Interviewer: The target is RimI, the ribosomal protein S18 acetylase from Propionibacteriales: MLLRPLLVSDADELAELQRVAFAEEARRFGDPSLPALTQTVAELAREIRASAGIVAIAGTELAGVVRTRETAGTLYVTRLVVAPAHQQRGIGTALMRAAEQQTAAVRACLFVRPRNEAVLAFYRRLGYAPADGATVDADQELVGLTKELCPPHRVGEQSSAYADS

The starting design is a 76-residue minibinder: MKKYTVVIKFKSKELAERYKPPLGNVIKLGPYDLKDPKGKKAFEKEYEKLNKKYGDDVIIIAVPAEKAEDYVKENQ

Modelled complex:
């Protein structure tokens, strides 16, 4: 399995991957109007130029993608898609770990449907939880989950206060 | 001009022991300019060789070249 940066040249293949993956999700949860099903390849190419991502390649096939955006010290995971044929092989975990390890952000944030219990469980296993004061309500359309990624590594100057006590 | 170093990580210590990687369980190749068509093609040729040699025993990851050494330390 290869993990590499998402490139504008991936736009056609990524559009097909998203269409296939979201069509299955729409079937499972009765939501045929998912935004990813209506996005053009040109719109997707513009988003790829303006954002970041990591793709997973299985053999020669695009098997998954994580798409991200960074602002104000937070990594926003805007989309995580794994092709139905490649699910249950740890690709989603590998993509999330790679995104978390490659960012300078100190926090990650994402939004999920509270009715999608399998996806909630997936992110909880990776250390994501509702923000402080947030309650997961099954009637909410989306719930925000957060994770502290990389507490500031204290080197030299900050730890010297302990030594001078 | 972003360049990427290819890092090869074995999925387990047992799988790594079937091979003789030069740097413990991690091998580095590159760097490659993946936005340049020639650089991308060179990378894809190398990936095909690595995929044939190691198959599903490894994860191959392209990381920014300036982060390659830190990435290797974190994943050994």
């Amino acid at each position: 399995m290869l993990l590499r940066p998402l490139l504008v040249s991936d736009a056609d293949e990524l559009a097909e991957l998203q269409r296939v993956a979201f069509a299955e999700e729409a079937r499972r949860f009765g939501d045929p109007s998912l935004p990813a099903l209506t996005q053009t390849v040109a719109e997707l190419a513009r988003e790829i130029r303006a954002s970041a991502g990591i793709v997973a390649i299985a053999g020669t096939e695009l098997a998954g993608v994580v798409r991200t955006r960074e602002t104000a010290g937070t990594l926003y995971v805007t989309r995580l898609v794994v092709a139905p044929a490649h699910q249950q092989r740890g690709i989603g975990t590998a993509l999330m770990r790679a995104a978390e390890q490659q960012t300078a952000a100190v926090r990650a944030c994402l939004f999920v449907r509270p009715r999608n219990e399998a996806v909630l469980a997936f992110y909880r296993r990776l250390g994501y939880a509702p923000a402080d004061g947030a309650t997961v309500d099954a009637d909410q359309e989306l719930v925000g989950l957060t994770k502290e990624l990389c507490p500031p590594h204290r080197v030299g100057e900050q730890s010297s206060a302990y030594a001078d006590s | 001009m972003k360049k990427y170093t290819v890092v090869i990580k074995f999925k387990s210590k047992e799988l790594a022991e079937r091979y003789k990687p030069p740097l413990g369980n991690v091998i580095k190749l590159g760097p490659y300019d993946l936005k340049d068509p020639k650089g991308k093609k060179a990378f894809e040729k190398e990936y095909e060789k690595l995929n044939k040699k190691y198959g599903d025993d490894v994860i191959i990851i392209a990381v920014p070249a300036e982060k390659a050494e830190d990435y290797v330390k974190e994943n050994q």

How does it sit?

Designer: Its third strand pairs with the target's first, with binder I60 and A62 making backbone hydrogen bonds to target M1 and L3. From the binder's second helix, F43 and Y47 cover target L2, and K40 reaches target L7 and S9. Binder Y4 and L34 meet target P5, while binder V63 and Y71 rest against target Q102 and Q101, respectively. All structures and outcomes here are computed, not measured.

Interviewer: Each round mutates the best binder so far, the reference. What does F43L + Y47F + I60Y do?

Designer: It is predicted to be harmless, with no gain, so the reference stays. L43 keeps target L2 but leaves R4. Lacking a hydroxyl, F47 loses the hydrogen bond to target G59's backbone but lies against M1, L2, I57 and G59. Y60 preserves the strand pairing. The pose shifts and binder K40 gains a salt bridge to target D10, so gains may offset losses.

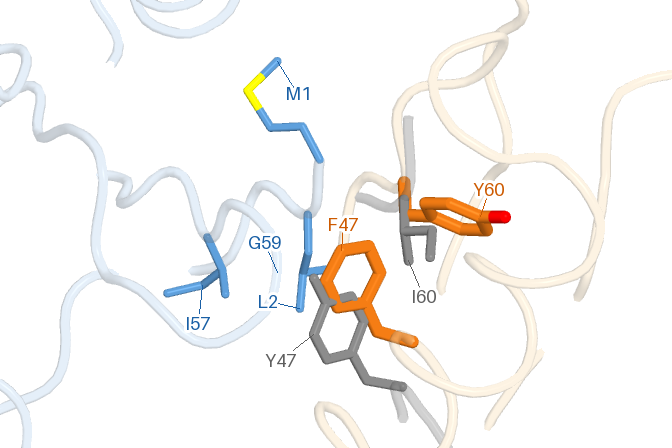
Y47F and I60Y beside target M1, L2, I57 and G59, with old side chains gray, new ones orange and target residues blue. Here and below, any dashes link polar atoms that lie close in one sampled model; the discussion ignores those that don't recur across predictions.

Interviewer: And Y47W + V63Y?

Designer: That pair is predicted to be harmful and is dropped. W47 touches target M1 and L2 without the G59 hydrogen bond, while Y63 still meets target Q102. The binder shifts, pulling F43 off target L2 and A62 off target R4. The added bulk may fit poorly at either position.

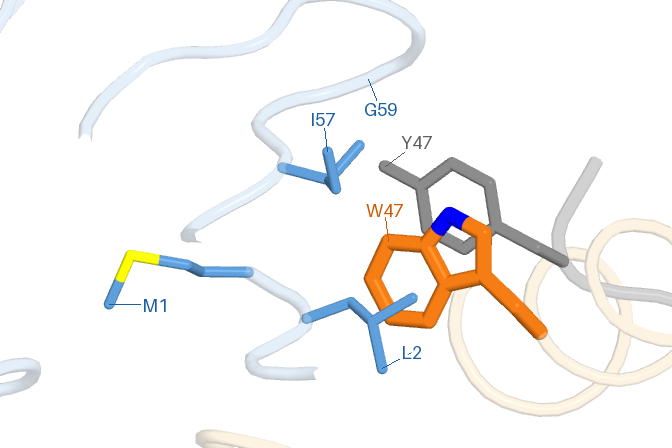
Y47W with target M1, L2, I57 and G59.

Interviewer: What about V26I?

Designer: The prediction is neutral, and valine stays. Neither side chain at this second-strand position has a lasting target contact. Binder I59 loses its contacts with target M1 and L3, at no evident cost.

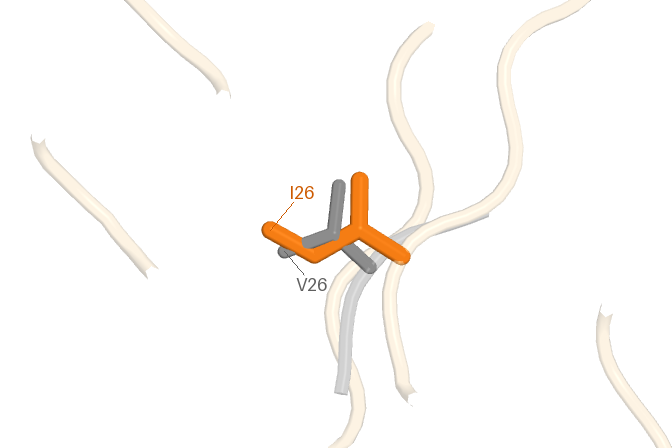
V26I, with no target residue close enough to draw.

Interviewer: How does Y47E + I59L + I60Q fare?

Designer: It comes out as harmful in the prediction and is set aside. L59 and Q60 keep their predecessors' contacts, while E47 retains target L2 but loses the G59 hydrogen bond. Polar side chains at 47 and 60 plausibly make poor cover for that leucine, though the mutations can't be judged separately.

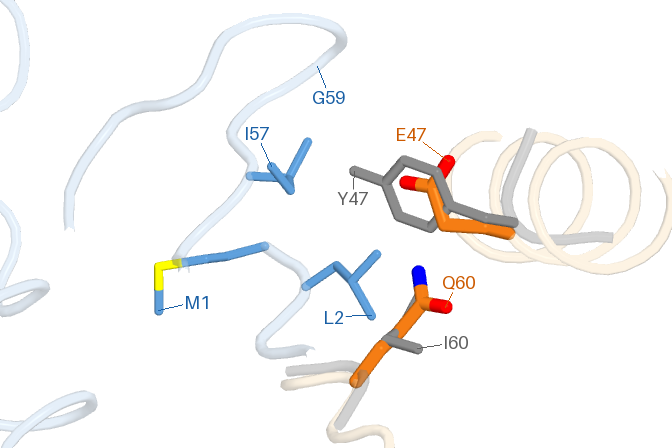
I60Q and Y47E near target M1, L2, I57 and G59.

Interviewer: What happens with K67F?

Designer: It is predicted to be helpful and becomes the reference. The lysine, in the binder's third helix, only grazes target Q102. Phenylalanine lies against target Q102, T103, A104 and P152. Replacing a flexible, charged side chain with a hydrophobic one probably lets the helix settle against these loops.

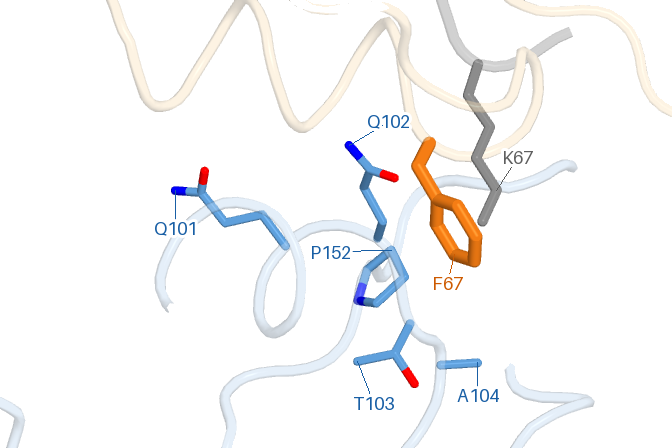
K67F beside target Q101, Q102, T103, A104 and P152.

Interviewer: Next, F43Y + V63A?

Designer: The pair is predicted to be very harmful and is rejected. In the reference, F43 contacts target L2 and V63 contacts target Q102, but the variant has no reliable placement. Burying a hydroxyl at 43 or trimming the side chain at 63 could be costly; without new contacts to inspect, both are guesses.

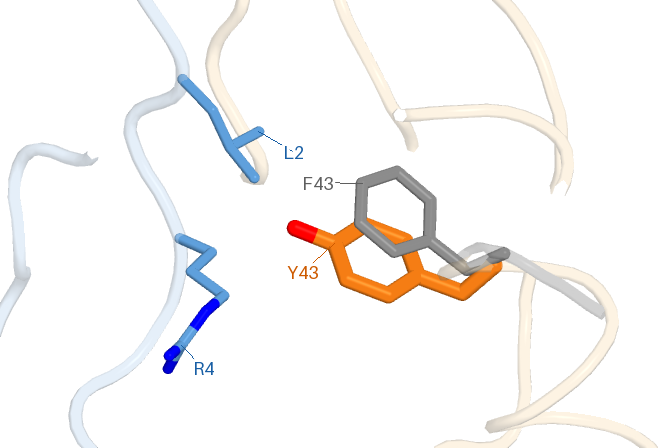
F43Y laid onto the earlier design's pose, with target L2 and R4.

Interviewer: And Y4V + A62W + Y71Q?

Designer: Severely harmful, by the prediction, so none carries forward. Again, how the binder sits becomes uncertain. The mutations remove the rings that meet target P5 and Q101, and put a tryptophan in the paired strand, where alanine fits against target R4. Lost contact and crowding are both plausible causes.

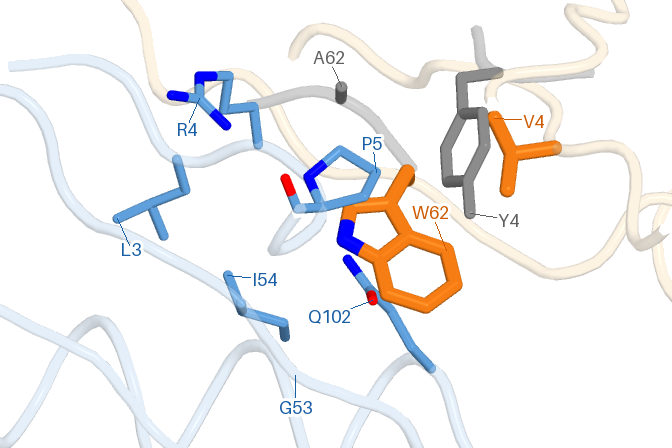
A62W and Y4V with target L3, R4, P5, G53, I54 and Q102.

Interviewer: What does K40E + I60L do?

Designer: It is predicted to make little difference, and the reference stands. Despite the reversed charge, E40 keeps target L7 and hydrogen-bonds to both the side chain and backbone of target S9. L60 preserves the strand pairing and the contact with target L2. As the pose shifts, binder F43 trades L2 for target R4 and P5, and the rearrangement brings no net advantage.

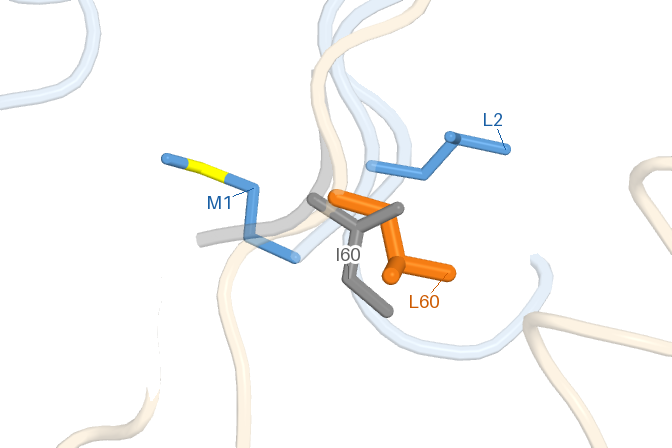
I60L next to target M1 and L2.

Interviewer: And F43M on its own?

Designer: Methionine is predicted to be harmful, so phenylalanine stays. The ring rests on target L2, whereas M43 only brushes L2 and R4, and the pose moves. Since leucine is tolerated here alongside other mutations, the lesson may be that a slender, flexible chain fills this space poorly, even without a strict need for a ring.

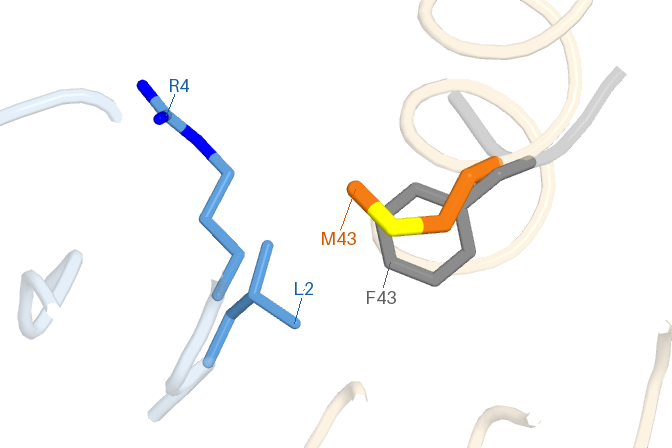
F43M with target L2 and R4.

Interviewer: What about F67I?

Designer: That is predicted to be harmless but no improvement, and F67 remains. Isoleucine keeps target Q102 while giving up T103, A104 and P152. This suggests that hydrophobic contact at Q102 matters more than the ring's wider reach.

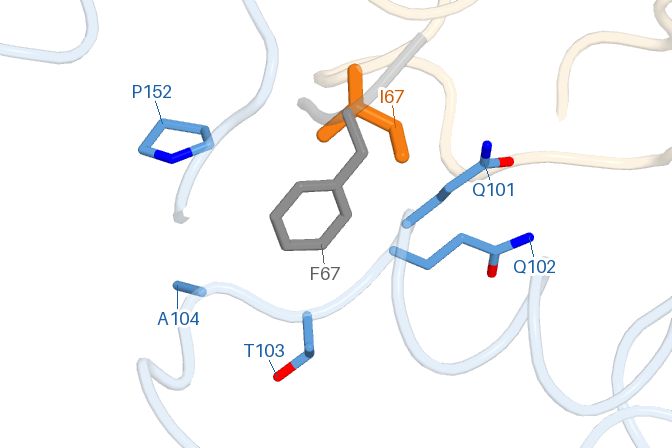
F67I beside target Q101, Q102, T103, A104 and P152.

Interviewer: How about I59L + D70E?

Designer: Together they are predicted to be helpful, giving a new reference. In the outgoing reference, I59 touches only target M1; L59 reaches L3 too. E70 shows no steady contact, whereas D70 meets target P152 and hydrogen-bonds to the backbone of H153. Better hydrophobic fit along the strand may outweigh that loss, but neither mutation is tested alone.

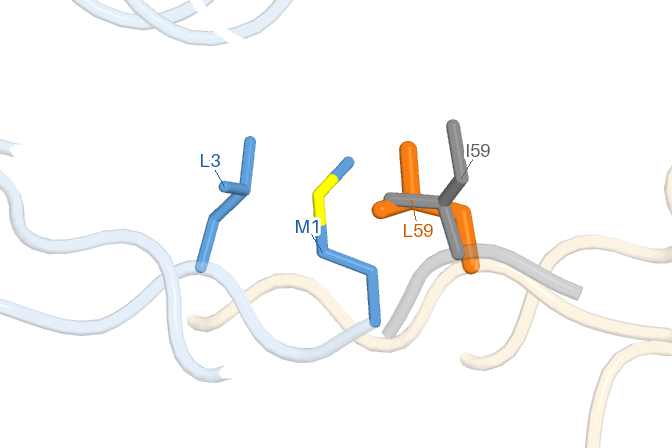
I59L with target M1 and L3.

Interviewer: And K2M + K40Q + I61V?

Designer: This set is also predicted to be helpful, and all three join the reference. The contacts don't explain why. Binder position 2 stays clear of the target, Q40 meets target L7 as lysine does, and V61 keeps isoleucine's contact with target L3. Removing positive charge or refining the fit might contribute.

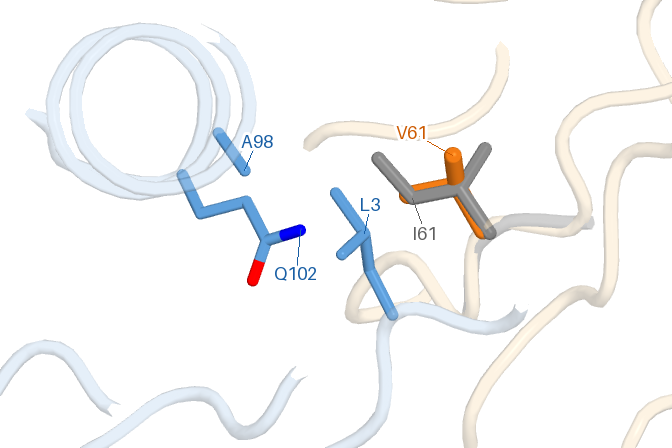
I61V near target L3, A98 and Q102.

Interviewer: What comes of Y47T + F67T?

Designer: The prediction marks it as harmful, so both rings stay. T47 keeps target L2 but loses the G59 hydrogen bond, and T67 lets go of target Q102 and T103. In the shifted pose, binder Q40 and F43 leave target L7 and L2. Binder N51 gains hydrogen bonds to the backbone of target M1 and I57, apparently too little to repay the lost coverage.

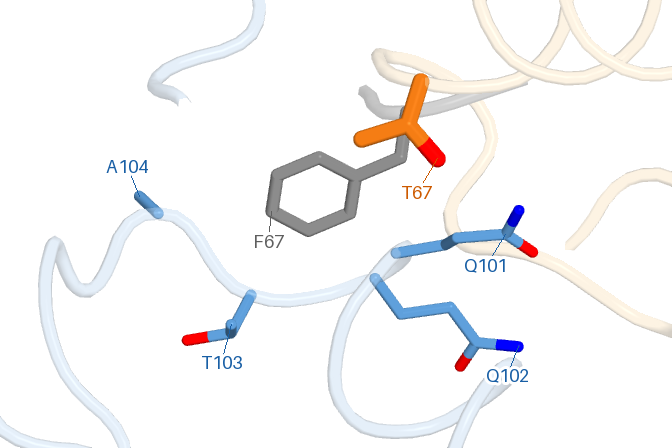
F67T with target Q101, Q102, T103 and A104.

Interviewer: Then L34Y + K35E + F67Y?

Designer: It is predicted to be strongly harmful and is discarded. Y34 extends leucine's contact with target P5 to R4 and L7. Y67 keeps target Q102 and T103 and adds a hydrogen bond to A104's backbone. E35 loses only lysine's faint touch on target P5, L6 and L7. These contacts don't account for so large a setback.

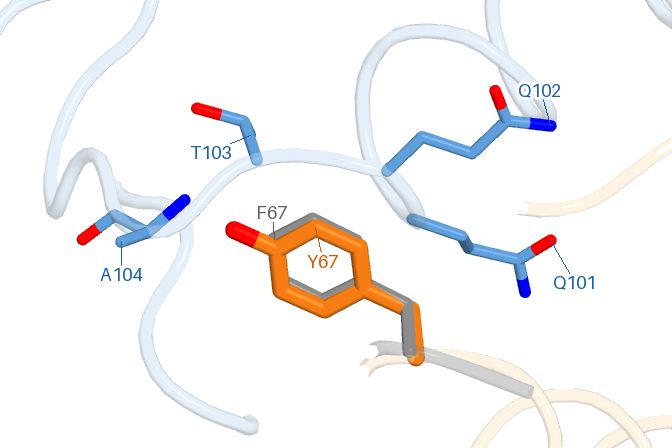
F67Y beside target Q101, Q102, T103 and A104.

Interviewer: What about L59T + F67L?

Designer: That is predicted to be harmful, leaving the reference unchanged. T59 loses target L3 and scarcely reaches M1. L67 keeps only target Q102, and binder Y71 comes away from target Q101. Given that isoleucine is tolerated at 67, I suspect the small, polar threonine against a hydrophobic strand, though leucine's different shape could matter too.

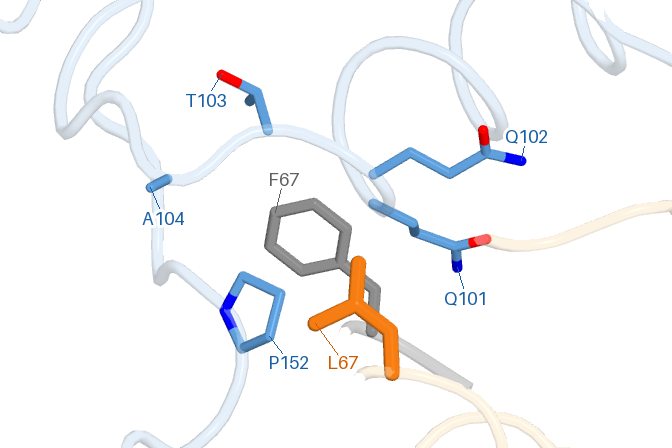
F67L with target Q101, Q102, T103, A104 and P152.

Interviewer: And Y47W + I60M?

Designer: The predicted effect is very harmful, and neither is kept. M60 maintains the backbone pairing and the contact with target L2. W47 again touches target M1 and L2 without bonding to G59. That bond is also missing from the tolerated variant containing F47, so its loss alone is an unlikely explanation. Tryptophan's bulk is a suspect, but it never appears alone.

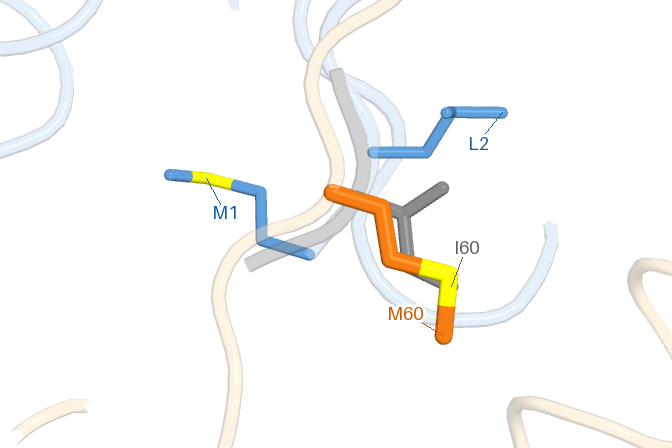
I60M next to target M1 and L2.

Interviewer: How does F67A + Y71R fare?

Designer: It is predicted to be highly harmful, so the reference holds. A67 no longer reaches target Q102 or T103, R71 makes only glancing contact with target Q101, and the pose shifts. Removing both rings probably leaves the binder's third helix with little to hold it against the target.

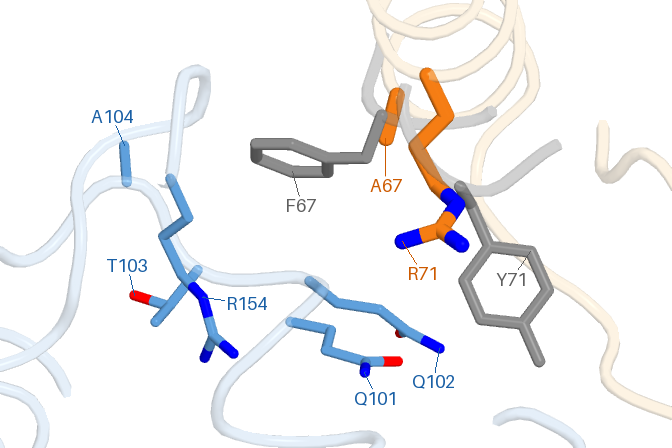
Y71R and F67A near target Q101, Q102, T103, A104 and R154.

Interviewer: And L34Y + V63Q?

Designer: This pair is predicted to be harmful and isn't adopted. Y34 again spreads from target P5 to R4 and L7. Q63 contacts and hydrogen-bonds to target Q102, which valine only skims in this reference. The added contacts don't explain the decline, although burying polar groups can cost more than a new hydrogen bond returns.

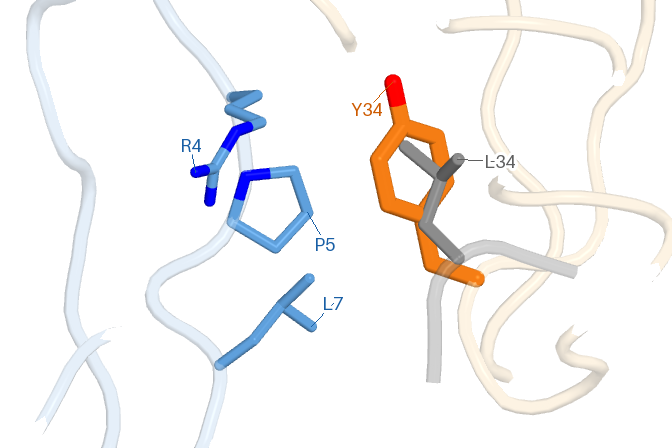
L34Y with target R4, P5 and L7.

Interviewer: Which design comes out best overall?

Designer: The one carrying K2M + K40Q + I59L + I61V + K67F + D70E: MMKYTVVIKFKSKELAERYKPPLGNVIKLGPYDLKDPKGQKAFEKEYEKLNKKYGDDVLIVAVPAEFAEEYVKENQ

It is predicted to be far better than the start, with a confidently modelled interface. In this final model, binder A62's backbone also hydrogen-bonds to target Q102, binder P64 rests against that glutamine, and binder E70 does touch target P152.

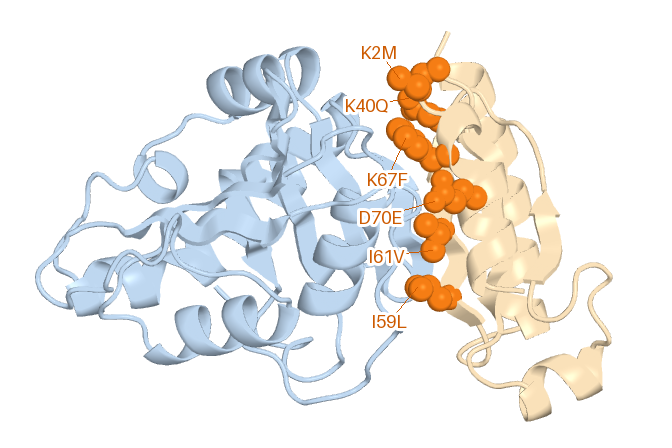
The whole final complex, with the target pale blue, the binder pale orange and side chains that differ from the start as orange spheres.

Interviewer: So what does this target want from a binder?

Designer: The predictions favor a strand paired with target M1 and L3 through the backbone of binder positions 60 and 62, with hydrophobic cover on both faces. Binder L59 and V61 meet target L3, while F43, Y47 and I60 surround target L2, and Y47 also bonds to G59's backbone. Binder Y4 and L34 cover target P5, and Q40 meets target L7, where a positive charge seems unnecessary.

At target Q101 to T103, they favor phenylalanine or isoleucine at binder position 67, with tyrosine retained at 71. K67F is the only mutation predicted to help by itself.

The clearest thing to avoid is methionine at 43. With less certainty, because they come in combinations, the predictions also disfavor tryptophan, glutamate or threonine at 47, threonine at 59, a bulky residue at 62, tyrosine at 34, replacing V63, and small side chains at 67. Across these rounds, a close hydrophobic fit is a better guide to predicted binding than extra hydrogen bonds.